# Mutating an antibody Fv against a PRC-barrel protein

The target was a PRC-barrel domain-containing protein from Gimesia, possibly a single domain of it.

Target sequence: MNRPTATAELEERVASRNGDPHLRSVEEITGYKIQCMEESLGHVEDMIVDTESWSLRYLVIDTRNWLPGKKVIIAFDWITHFTWDDRKAHVDLTKSQVENAPEYDPRLPVNRAYEAQLYDFYGRPTYW

Starting Fv, numbered sequentially along each chain: VH: EVQLVESGGGLVQPGGSLRLSCAASGYDVSEHSSHWVRQAPGKGLEWVGYNALYMNSANYNEKFKGRFTISSDKSKNTAYLQMNSLRAEDTAVYYCSRKNRFGVLAYWGQGTLVTVSS VL: DIQMTQSPSSLSASVGDRVTITCRASQAIYSRLAWYQQKPGKAPKLLIYSASSLQTGVPSRFSGSGSGTDFTLTISSLQPEDFATYYCQEYFSISLTFGQGTKVEIK

The two are predicted to dock like this:
């Protein structure tokens, strides 16, 4: 049967009822620090869903404490693991990669042209 | 389908300059970073750097910073390697290369030889 | 920059032998490692990407393994056409780095 695309509200309600430790709400993950190879930087500000596959595609990272005036996105697939105790999302990226990544403008659509640039820059396998 | 053809190599004196070209076909150079890799005679492969038109930027192996410039021209679908203040140690075959969809350098030209000699 | 160290620098083997070449990164690069074959006068040819994924058209006798810092290229049954120099290359950082190469000679 069709299950609606997981939304922050739906996932949160399922987790809080009889939650399995591996299930977390999207709201809980908002605010997590991003742990790069060298250091933590920025925090999860938002998430981008692929409405064709109904999967989480990107995390939007607020970098104001480190890269003032720049927002970046990181593919959800590039997260290696979460550490819930210290509220971190771990990625196998370097500080230099994030500093030089294509800037994300939240006022513009995330289209295939932008995605191609992002994946070319990070040298990561495309999902498409 | 994707093809890369380097040109512009030749003999140049120390201190001279040379511009290499990488004519691309089968794709648009504005959509992919253009990489240069060199190989001195009898030696290994050495990454020089890339240009990414989509970011209007380039990145270089620190060894070449200040002497080499990588650029691209969308209207000619061509990438360039400008080499200045050439030294004998810059004698090498220069390849251009492009990443595939998995992010690895998979498309290569045949290379062009640069010889820096008095 | 990440440093890539290959071992051995050269080797000789007979047709049919199993050949193993190793590559070590100076820091974790996860699985962002490629292997290339290069024959004299030719451009490098991609064999393996993502440490263990076989490039289309590459014979199945080639395989890659490892993650993190230690990686291995294996040729399960060496053929005469496998005479070449082999390079590992990390593509984790912005500045890409090749190993120094391993020359494989056929007896």
């Amino acid at each position: 049967m069709n299950r609606p695309t997981a939304t922050a509200e739906l996932e949160e309600r399922v987790a809080s009822r009889n939650g399995d430790p591996h299930l977390r709400s999207v709201e809980e993950i908002t605010g997590y620090k991003i742990q790069c190879m060298e250091e933590s930087l920025g925090h999860v500000e938002d998430m981008i869903v692929d409405t064709e596959s109904w999967s989480l595609r990107y995390l939007v990272i607020d970098t104001r404490n480190w890269l003032p005036g720049k927002k970046v996105i990181i593919a959800f697939d590039w997260i290696t693991h979460f550490t819930w105790d210290d509220r971190k999302a771990h990625v196998d990226l370097t500080k230099s990669q994030v500093e030089n990544a294509p800037e994300y403008d939240p006022r513009l659509p995330v289209n295939r042209a932008y995605e191609a640039q992002l994946y070319d820059f990070y040298g990561r396998p495309t999902y498409w | 389908e994707v093809q890369l053809v380097e040109s512009g190599g030749g003999l140049v004196q120390p201190g001279g300059s040379l511009r290499l070209s990488c004519a691309a076909s089968g794709y648009d150079v504005s959509e992919h970073s253009s990489h240069w890799v060199r190989q001195a005679p009898g030696k290994g492969l050495e990454w020089v750097g890339y240009n990414a038109l989509y970011m209007n930027s380039a990145n270089y192996n620190e060894k070449f910073k200040g002497r080499f410039t990588i650029s691209s021209d969308k209207s000619k679908n061509t990438a360039y390697l400008q080499m200045n203040s050439l030294r004998a140690e810059d004698t090498a075959v220069y390849y251009c290369s492009r990443k595939n969809r998995f992010g690895v350098l998979a498309y290569w030209g045949q290379g062009t030889l640069v010889t820096v000699s008095s | 920059d990440i440093q890539m160290t290959q071992s051995p620098s050269s080797l000789s083997a007979s047709v049919g032998d199993r050949v193993t070449i190793t590559c070590r990164a100076s820091q974790a690069i996860y699985s962002r490692l490629a292997w290339y074959q290069q024959k004299p006068g030719k451009a490098p040819k991609l064999l393996i990407y993502s440490a263990s994924s076989l490039q289309t058209g590459v014979p199945s006798r080639f395989s890659g393994s490892g993650s993190g810092t230690d990686f291995t290229l294996t040729i399960s049954s060496l053929q005469p056409e496998d005479f070449a120099t082999y390079y590992c290359q990390e593509y984790f950082s912005i500045s890409l780095t090749f190993g120094q190469g391993t020359k494989v000679e056929i007896k």

All structures and binding effects described here were predicted by computation, and none was measured in a laboratory.

## VH Ser33→Gly / VL Tyr30→Thr

The first candidate changed VH Ser33 in CDR-H1 and VL Tyr30 in CDR-L1. Neither had assignable contacts, because the starting Fv could not be placed reliably on the target.

The candidate ranked far higher and became the parent sequence. The backbone of VH Gly33 hydrogen-bonded to target Asp120, and VL Thr30 grazed target Met37. Smaller side chains may have let the loops approach, though neither mutation was tested alone.

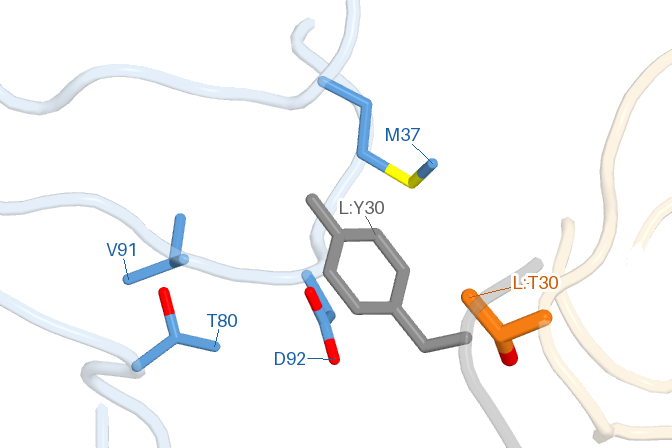
VL Tyr30→Thr near target Met37 and Asp92, with the old side chain gray, the new one orange and target residues blue. The close-ups each come from a single predicted structure, whose polar contacts are dashed; only those that persist from model to model count as bonds in the text.

## VH Met55→Leu

In CDR-H2, VH Met55 lay against target Pro102, Tyr114, Gln117 and Leu118, and its backbone hydrogen-bonded to Gln117.

The mutation was predicted to improve binding and was carried forward. Leucine kept all these contacts except Leu118, so added contact did not explain the gain. Being less flexible than methionine, it may have lost less freedom on settling into this largely nonpolar patch.

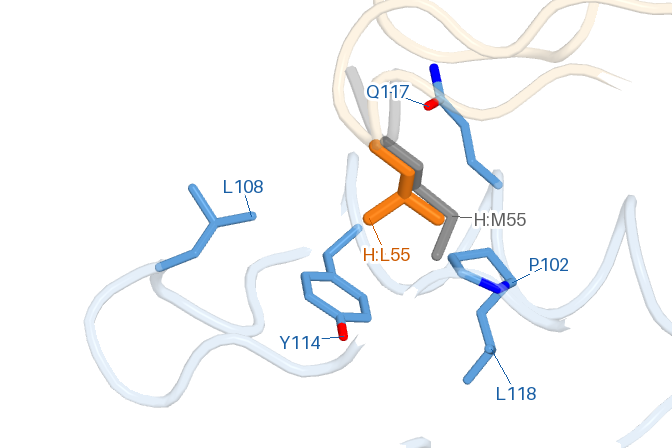
VH Met55→Leu among target Pro102, Tyr114, Gln117 and Leu118.

## VH Ala52→Leu / VH Tyr54→Lys

VH Ala52 rested on target Gln117. Nearby, VH Tyr54 nestled among target Leu108, Asn111, Ala113 and Tyr114. Its hydroxyl hydrogen-bonded to Asn111 and the Pro109 backbone, and its own backbone to Gln117.

Predicted affinity fell steeply, and the parent stayed. No dependable binding geometry emerged. Lysine could not have reproduced the ring and hydroxyl, and leucine may have crowded Gln117; either could have been responsible.

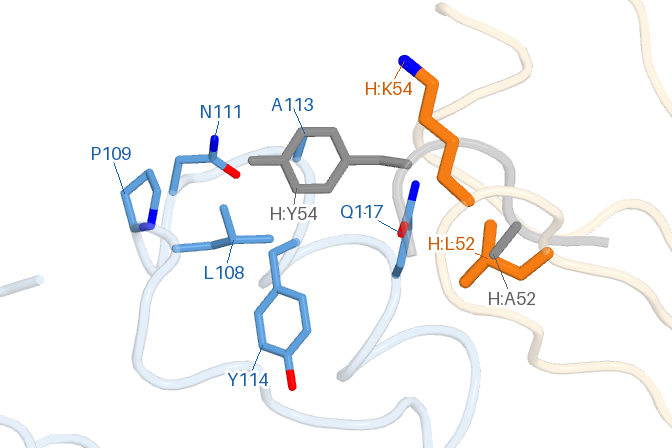
VH Ala52→Leu / VH Tyr54→Lys beside target Pro109, Asn111, Tyr114 and Gln117.

## VH Ala52→Gln / VL Arg32→Gln

This candidate replaced VH Ala52, next to target Gln117, along with VL Arg32, which leaned on target Arg124 despite their shared positive charge.

It ranked far lower and was dropped, with its position on the target uncertain. Any relief of charge repulsion was evidently insufficient. Space at VH 52 may have been tight, although the paired mutation left that unproven.

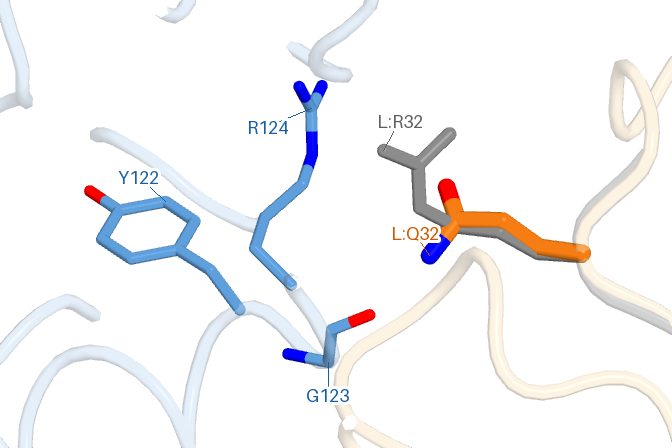
VL Arg32→Gln, laid onto the parent's pose, near target Tyr122, Gly123 and Arg124.

## VH Ser57→Val / VH Phe102→Tyr

VH Ser57 touched target Pro102, while VH Phe102 in CDR-H3 only brushed target Gly123, Arg124 and Pro125.

Predicted affinity was essentially unchanged, so the parent was retained. Valine still met Pro102, and tyrosine stayed as marginal as phenylalanine. Both positions seemed peripheral enough to accept modest changes.

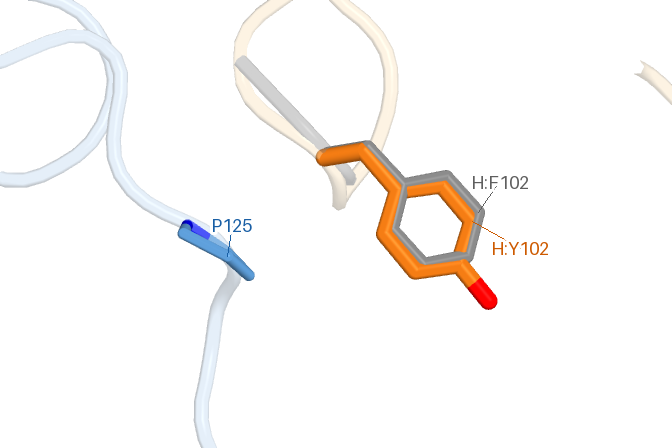
VH Phe102→Tyr beside target Pro125.

## VH Leu55→Met / VL Arg32→Asp

VH Leu55, seated against target Pro102, Tyr114 and Gln117, reverted to methionine. VL Arg32, beside target Arg124, took a negative charge.

The pair was predicted to impair binding severely and was discarded. The Fv no longer docked convincingly. Since it differed from the well-placed first candidate only by VL Asp32, aspartate was the likely cause of that loss. A charge opposite to Arg124 was not enough, perhaps because the acidic target Asp92 also lay nearby.

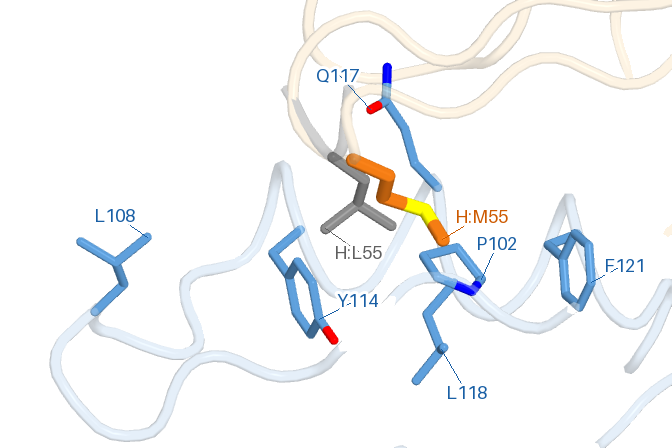
VH Leu55→Met near target Pro102, Tyr114, Gln117 and Leu118.

## VH Leu55→Tyr

Here an aromatic ring replaced VH Leu55 in its contact with target Pro102, Tyr114 and Gln117.

The candidate ranked far below the parent and was set aside. Tyrosine kept those neighbors, but its backbone hydrogen bond moved from Gln117 to the target Glu103 backbone. VH Tyr54 lost target Leu108 and its bond to Pro109, and VH His35 lost its bond to target Asp120. The bulky ring apparently shifted the interface, at a cost that new contacts from VH Phe102 to target Pro125 and a salt bridge from VL Arg32 to target Asp92 did not repay.

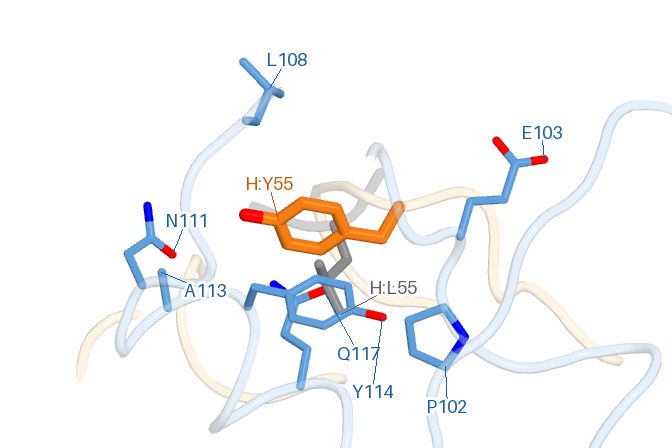
VH Leu55→Tyr among target Pro102, Glu103, Tyr114 and Gln117.

## VH Tyr54→Gly / VH Arg101→Tyr

VH Tyr54 occupied the site between target Leu108 and Tyr114. In CDR-H3, VH Arg101 paired backbones with target Thr126, and its side chain hydrogen-bonded to Thr126 and the Trp128 backbone.

A large fall in predicted affinity left the parent in place. The complex could not be modelled with confidence. Both mutations removed hydrogen-bonding groups that the parent used, and their effects could not be separated here.

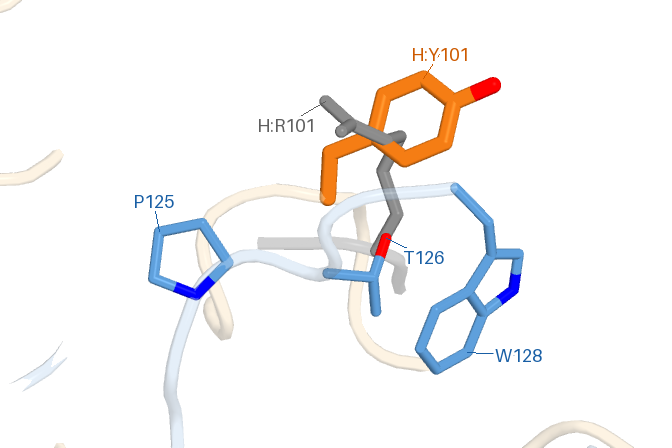
VH Arg101→Tyr near target Pro125, Thr126 and Trp128.

## VH Leu53→Pro / VL Phe92→Leu

VH Leu53 made only glancing contact with target Gln117. In CDR-L3, VL Phe92 lay on target Met37 and Thr94, with a backbone hydrogen bond to target Gln97.

This candidate ranked higher and became the new parent sequence. Both new residues kept their predecessors' contacts. The VH Glu31 backbone gained a hydrogen bond to target Gln117, while VH Gly33 lost its bond to target Asp120 and VL Ile94 lost touch with target Ser96. Proline may have stiffened CDR-H2 in a useful shape, or leucine may have fitted Met37 more comfortably; neither was isolated.

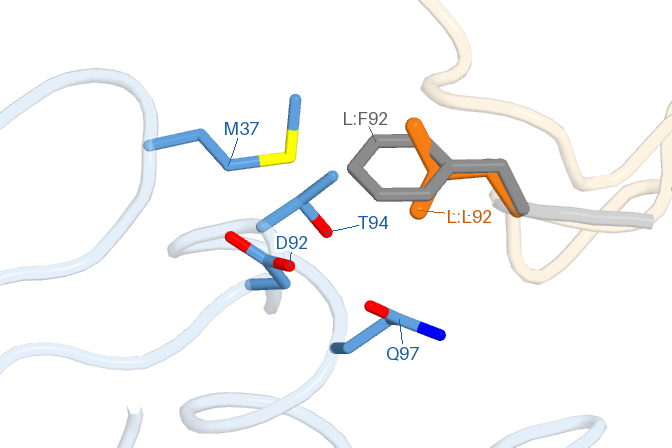
VL Phe92→Leu near target Met37, Thr94 and Gln97.

## VH Leu55→Ile

VH Leu55, still against target Pro102, Tyr114 and Gln117, was exchanged for its isomer.

Isoleucine was predicted to impair binding, so leucine stayed. The local contacts persisted, and VH Gly33 even regained its bond to target Asp120, leaving the decline unexplained by contacts. Isoleucine branches closer to the backbone, which may have suited this loop less well.

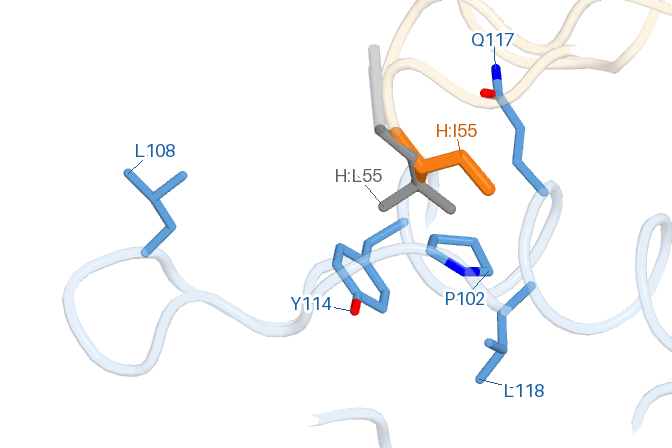
VH Leu55→Ile beside target Pro102, Tyr114 and Gln117.

## VH Tyr54→Trp

This mutation enlarged the ring of VH Tyr54 and removed the hydroxyl that bonded to target Pro109 and Asn111.

Predicted affinity dropped sharply, and the candidate was rejected. Tryptophan lay outside the tyrosine's site, against target Pro102, Gln117 and Asp120. VH Glu31 lost target Ala113 and Gln117, and VH His35 lost its bond to Asp120. VH Gly33, Leu55 and Phe102 gained contacts with target Asp120, Phe121 and Pro125, respectively, without compensating. The site apparently required tyrosine's particular size and hydroxyl.

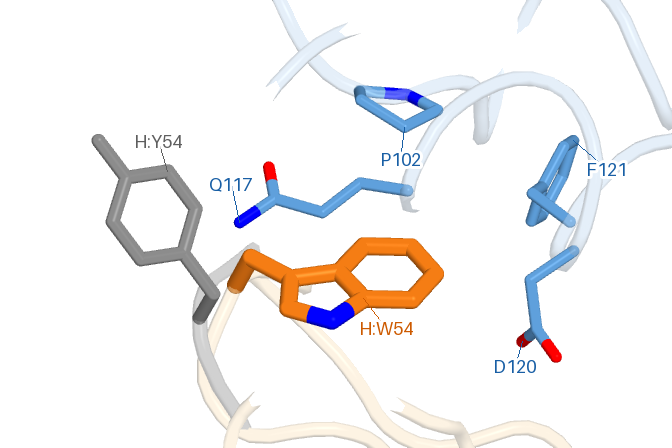
VH Tyr54→Trp, with the parent laid onto the new pose, near target Pro102, Gln117, Asp120 and Phe121.

## VH Arg101→Tyr

VH Arg101, hydrogen-bonded to the backbone of target Thr126 and Trp128, was now mutated alone.

The candidate ranked much lower and was not kept. Its placement was unresolved. Arginine's long side chain can donate hydrogen bonds to backbone carbonyls in several directions, which a rigid ring bearing a hydroxyl probably could not match.

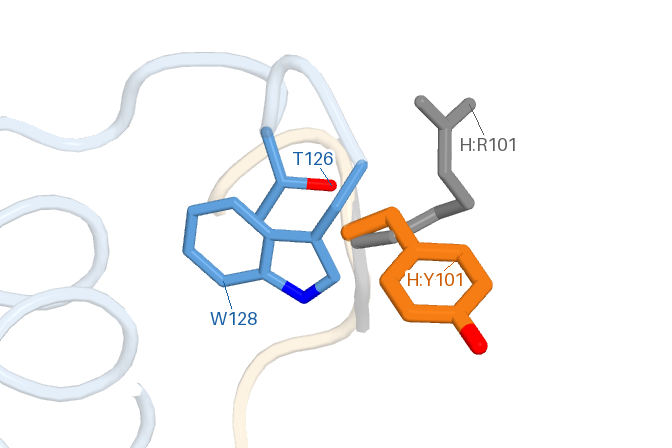
VH Arg101→Tyr, laid onto the parent's pose, beside target Thr126 and Trp128.

## VH Tyr54→Glu

Glutamate replaced VH Tyr54, whose ring met target Leu108, Ala113 and Tyr114 and whose hydroxyl reached Pro109 and Asn111.

The change was predicted to impair binding greatly, and the parent stood. No trustworthy complex was obtained. Glutamate probably brought an unwelcome charge into a partly nonpolar site, and a carboxylate cannot donate a hydrogen bond to a backbone carbonyl.

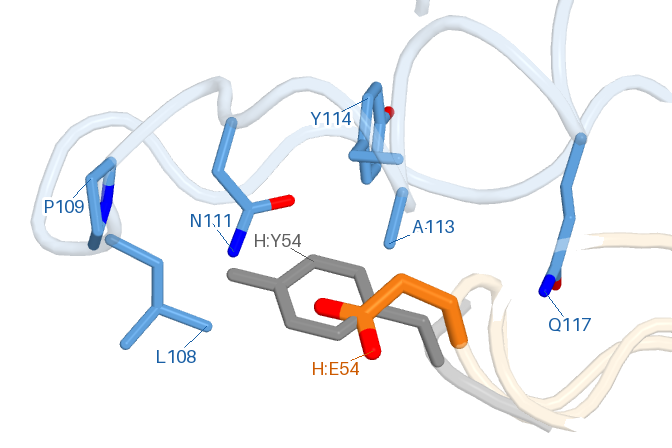
VH Tyr54→Glu among target Leu108, Pro109, Asn111 and Tyr114.

## VH Tyr54→Trp / VH Ser57→Arg

Larger residues replaced both VH Tyr54, in its site by target Asn111 and Tyr114, and VH Ser57, against target Pro102.

Predicted affinity fell far below the parent's, and neither mutation was retained. The binding mode was uncertain. Tryptophan alone had already been costly; arginine offered no rescue and may have added crowding.

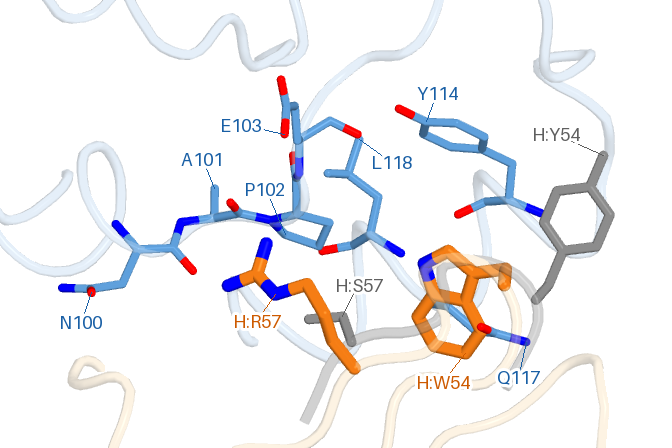
VH Tyr54→Trp / VH Ser57→Arg, laid onto the parent's pose, near target Pro102, Glu103, Tyr114 and Gln117.

## VL Arg32→Asn

A shorter, neutral side chain replaced VL Arg32 next to the like-charged target Arg124.

The candidate ranked about level with the parent, which was kept. Asparagine just skimmed target Tyr122 and Gly123, and VL Ile94 regained contact with target Ser96. Lost packing may have offset the relief from repulsion. Arginine thus seemed dispensable, which pointed toward VH Gln52 in the earlier glutamine pair and toward negative charge as aspartate's liability.

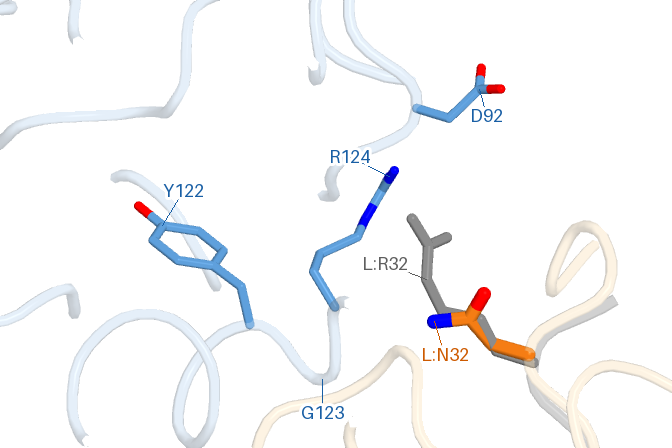
VL Arg32→Asn near target Asp92, Tyr122, Gly123 and Arg124.

## VH Gly33→Val / VH Tyr50→Ile

VH Gly33 lightly touched target Gln117 and Asp120, and VH Tyr50 in CDR-H2 lightly touched target Asp120 and Phe121.

Predicted binding hardly changed, and the parent remained. Valine sat more closely against Gln117 and Asp120, isoleucine kept only a faint contact with Phe121, and VL Thr30 drew away from target Met37. Gains and losses may have cancelled, and glycine was evidently not essential at VH 33 in this combination.

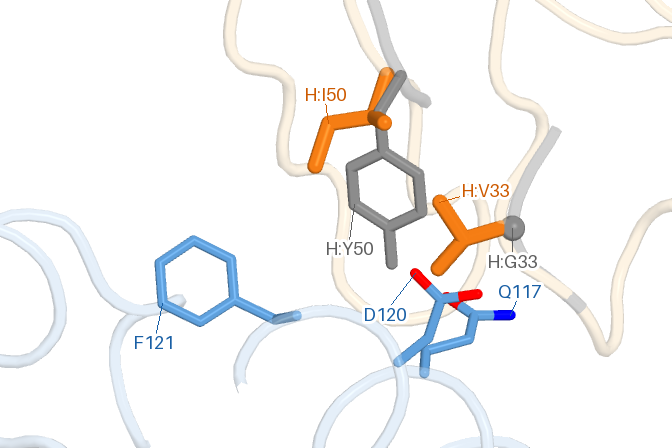
VH Gly33→Val / VH Tyr50→Ile beside target Gln117, Asp120 and Phe121.

## VH Tyr54→Gly / VL Ile94→Lys

VH Tyr54 gave up the side chain that spanned target Leu108 to Tyr114. VL Ile94, which lay against target Gln97, Asn100 and Phe121, became positively charged.

The pair ranked far lower and was discarded, with no reliable docking. Emptying the tyrosine's site could plausibly have sufficed, so the effect of lysine remained unknown.

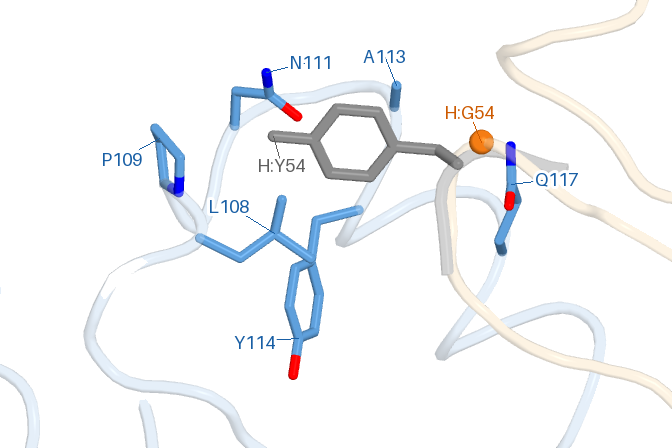
VH Tyr54→Gly, laid onto the parent's pose, near target Leu108, Pro109, Asn111 and Tyr114.

## The final design and what the target wanted

The best design carried VH Ser33→Gly / VH Leu53→Pro / VH Met55→Leu / VL Tyr30→Thr / VL Phe92→Leu. It ranked far above the start, with a confidently predicted interface.

Final sequence: VH: EVQLVESGGGLVQPGGSLRLSCAASGYDVSEHGSHWVRQAPGKGLEWVGYNAPYLNSANYNEKFKGRFTISSDKSKNTAYLQMNSLRAEDTAVYYCSRKNRFGVLAYWGQGTLVTVSS VL: DIQMTQSPSSLSASVGDRVTITCRASQAITSRLAWYQQKPGKAPKLLIYSASSLQTGVPSRFSGSGSGTDFTLTISSLQPEDFATYYCQEYLSISLTFGQGTKVEIK

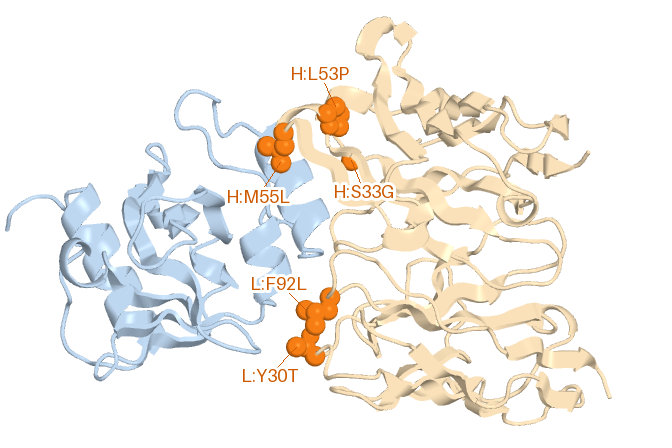
The whole final complex, with the target pale blue, the binder pale orange and side chains that differ from the start as orange spheres.

The predictions favored an interface centered on the target helix bearing Tyr114, Gln117 and Asp120. VH 54 called for tyrosine, with its ring against target Leu108 and Tyr114 and its hydroxyl reaching Pro109 and Asn111. VH 55 did best with leucine, ahead of methionine, isoleucine and tyrosine. VH 101 favored arginine, bonding to the target backbone at Thr126 and Trp128.

Target Gln117 took backbone hydrogen bonds from VH Ser30, Glu31, Tyr54 and Leu55, so loop shape probably mattered too. Target Asp120 was held by a hydrogen bond from VH His35 and a salt bridge from VH Lys99, although neither was mutated. In VL, Thr30 and Leu92 covered target Met37, Tyr91 met Gly123, and Ile94 reached Phe121.

The predictions argued against replacing VH Tyr54 or Arg101, against an aromatic or beta-branched residue at VH 55, against an acid at VL 32 and, less certainly, against enlarging VH Ala52. The changes at VH 33, 50, 57 and 102 that were tried in neutral pairs, and asparagine at VL 32, suggested room for variation but brought no predicted gain.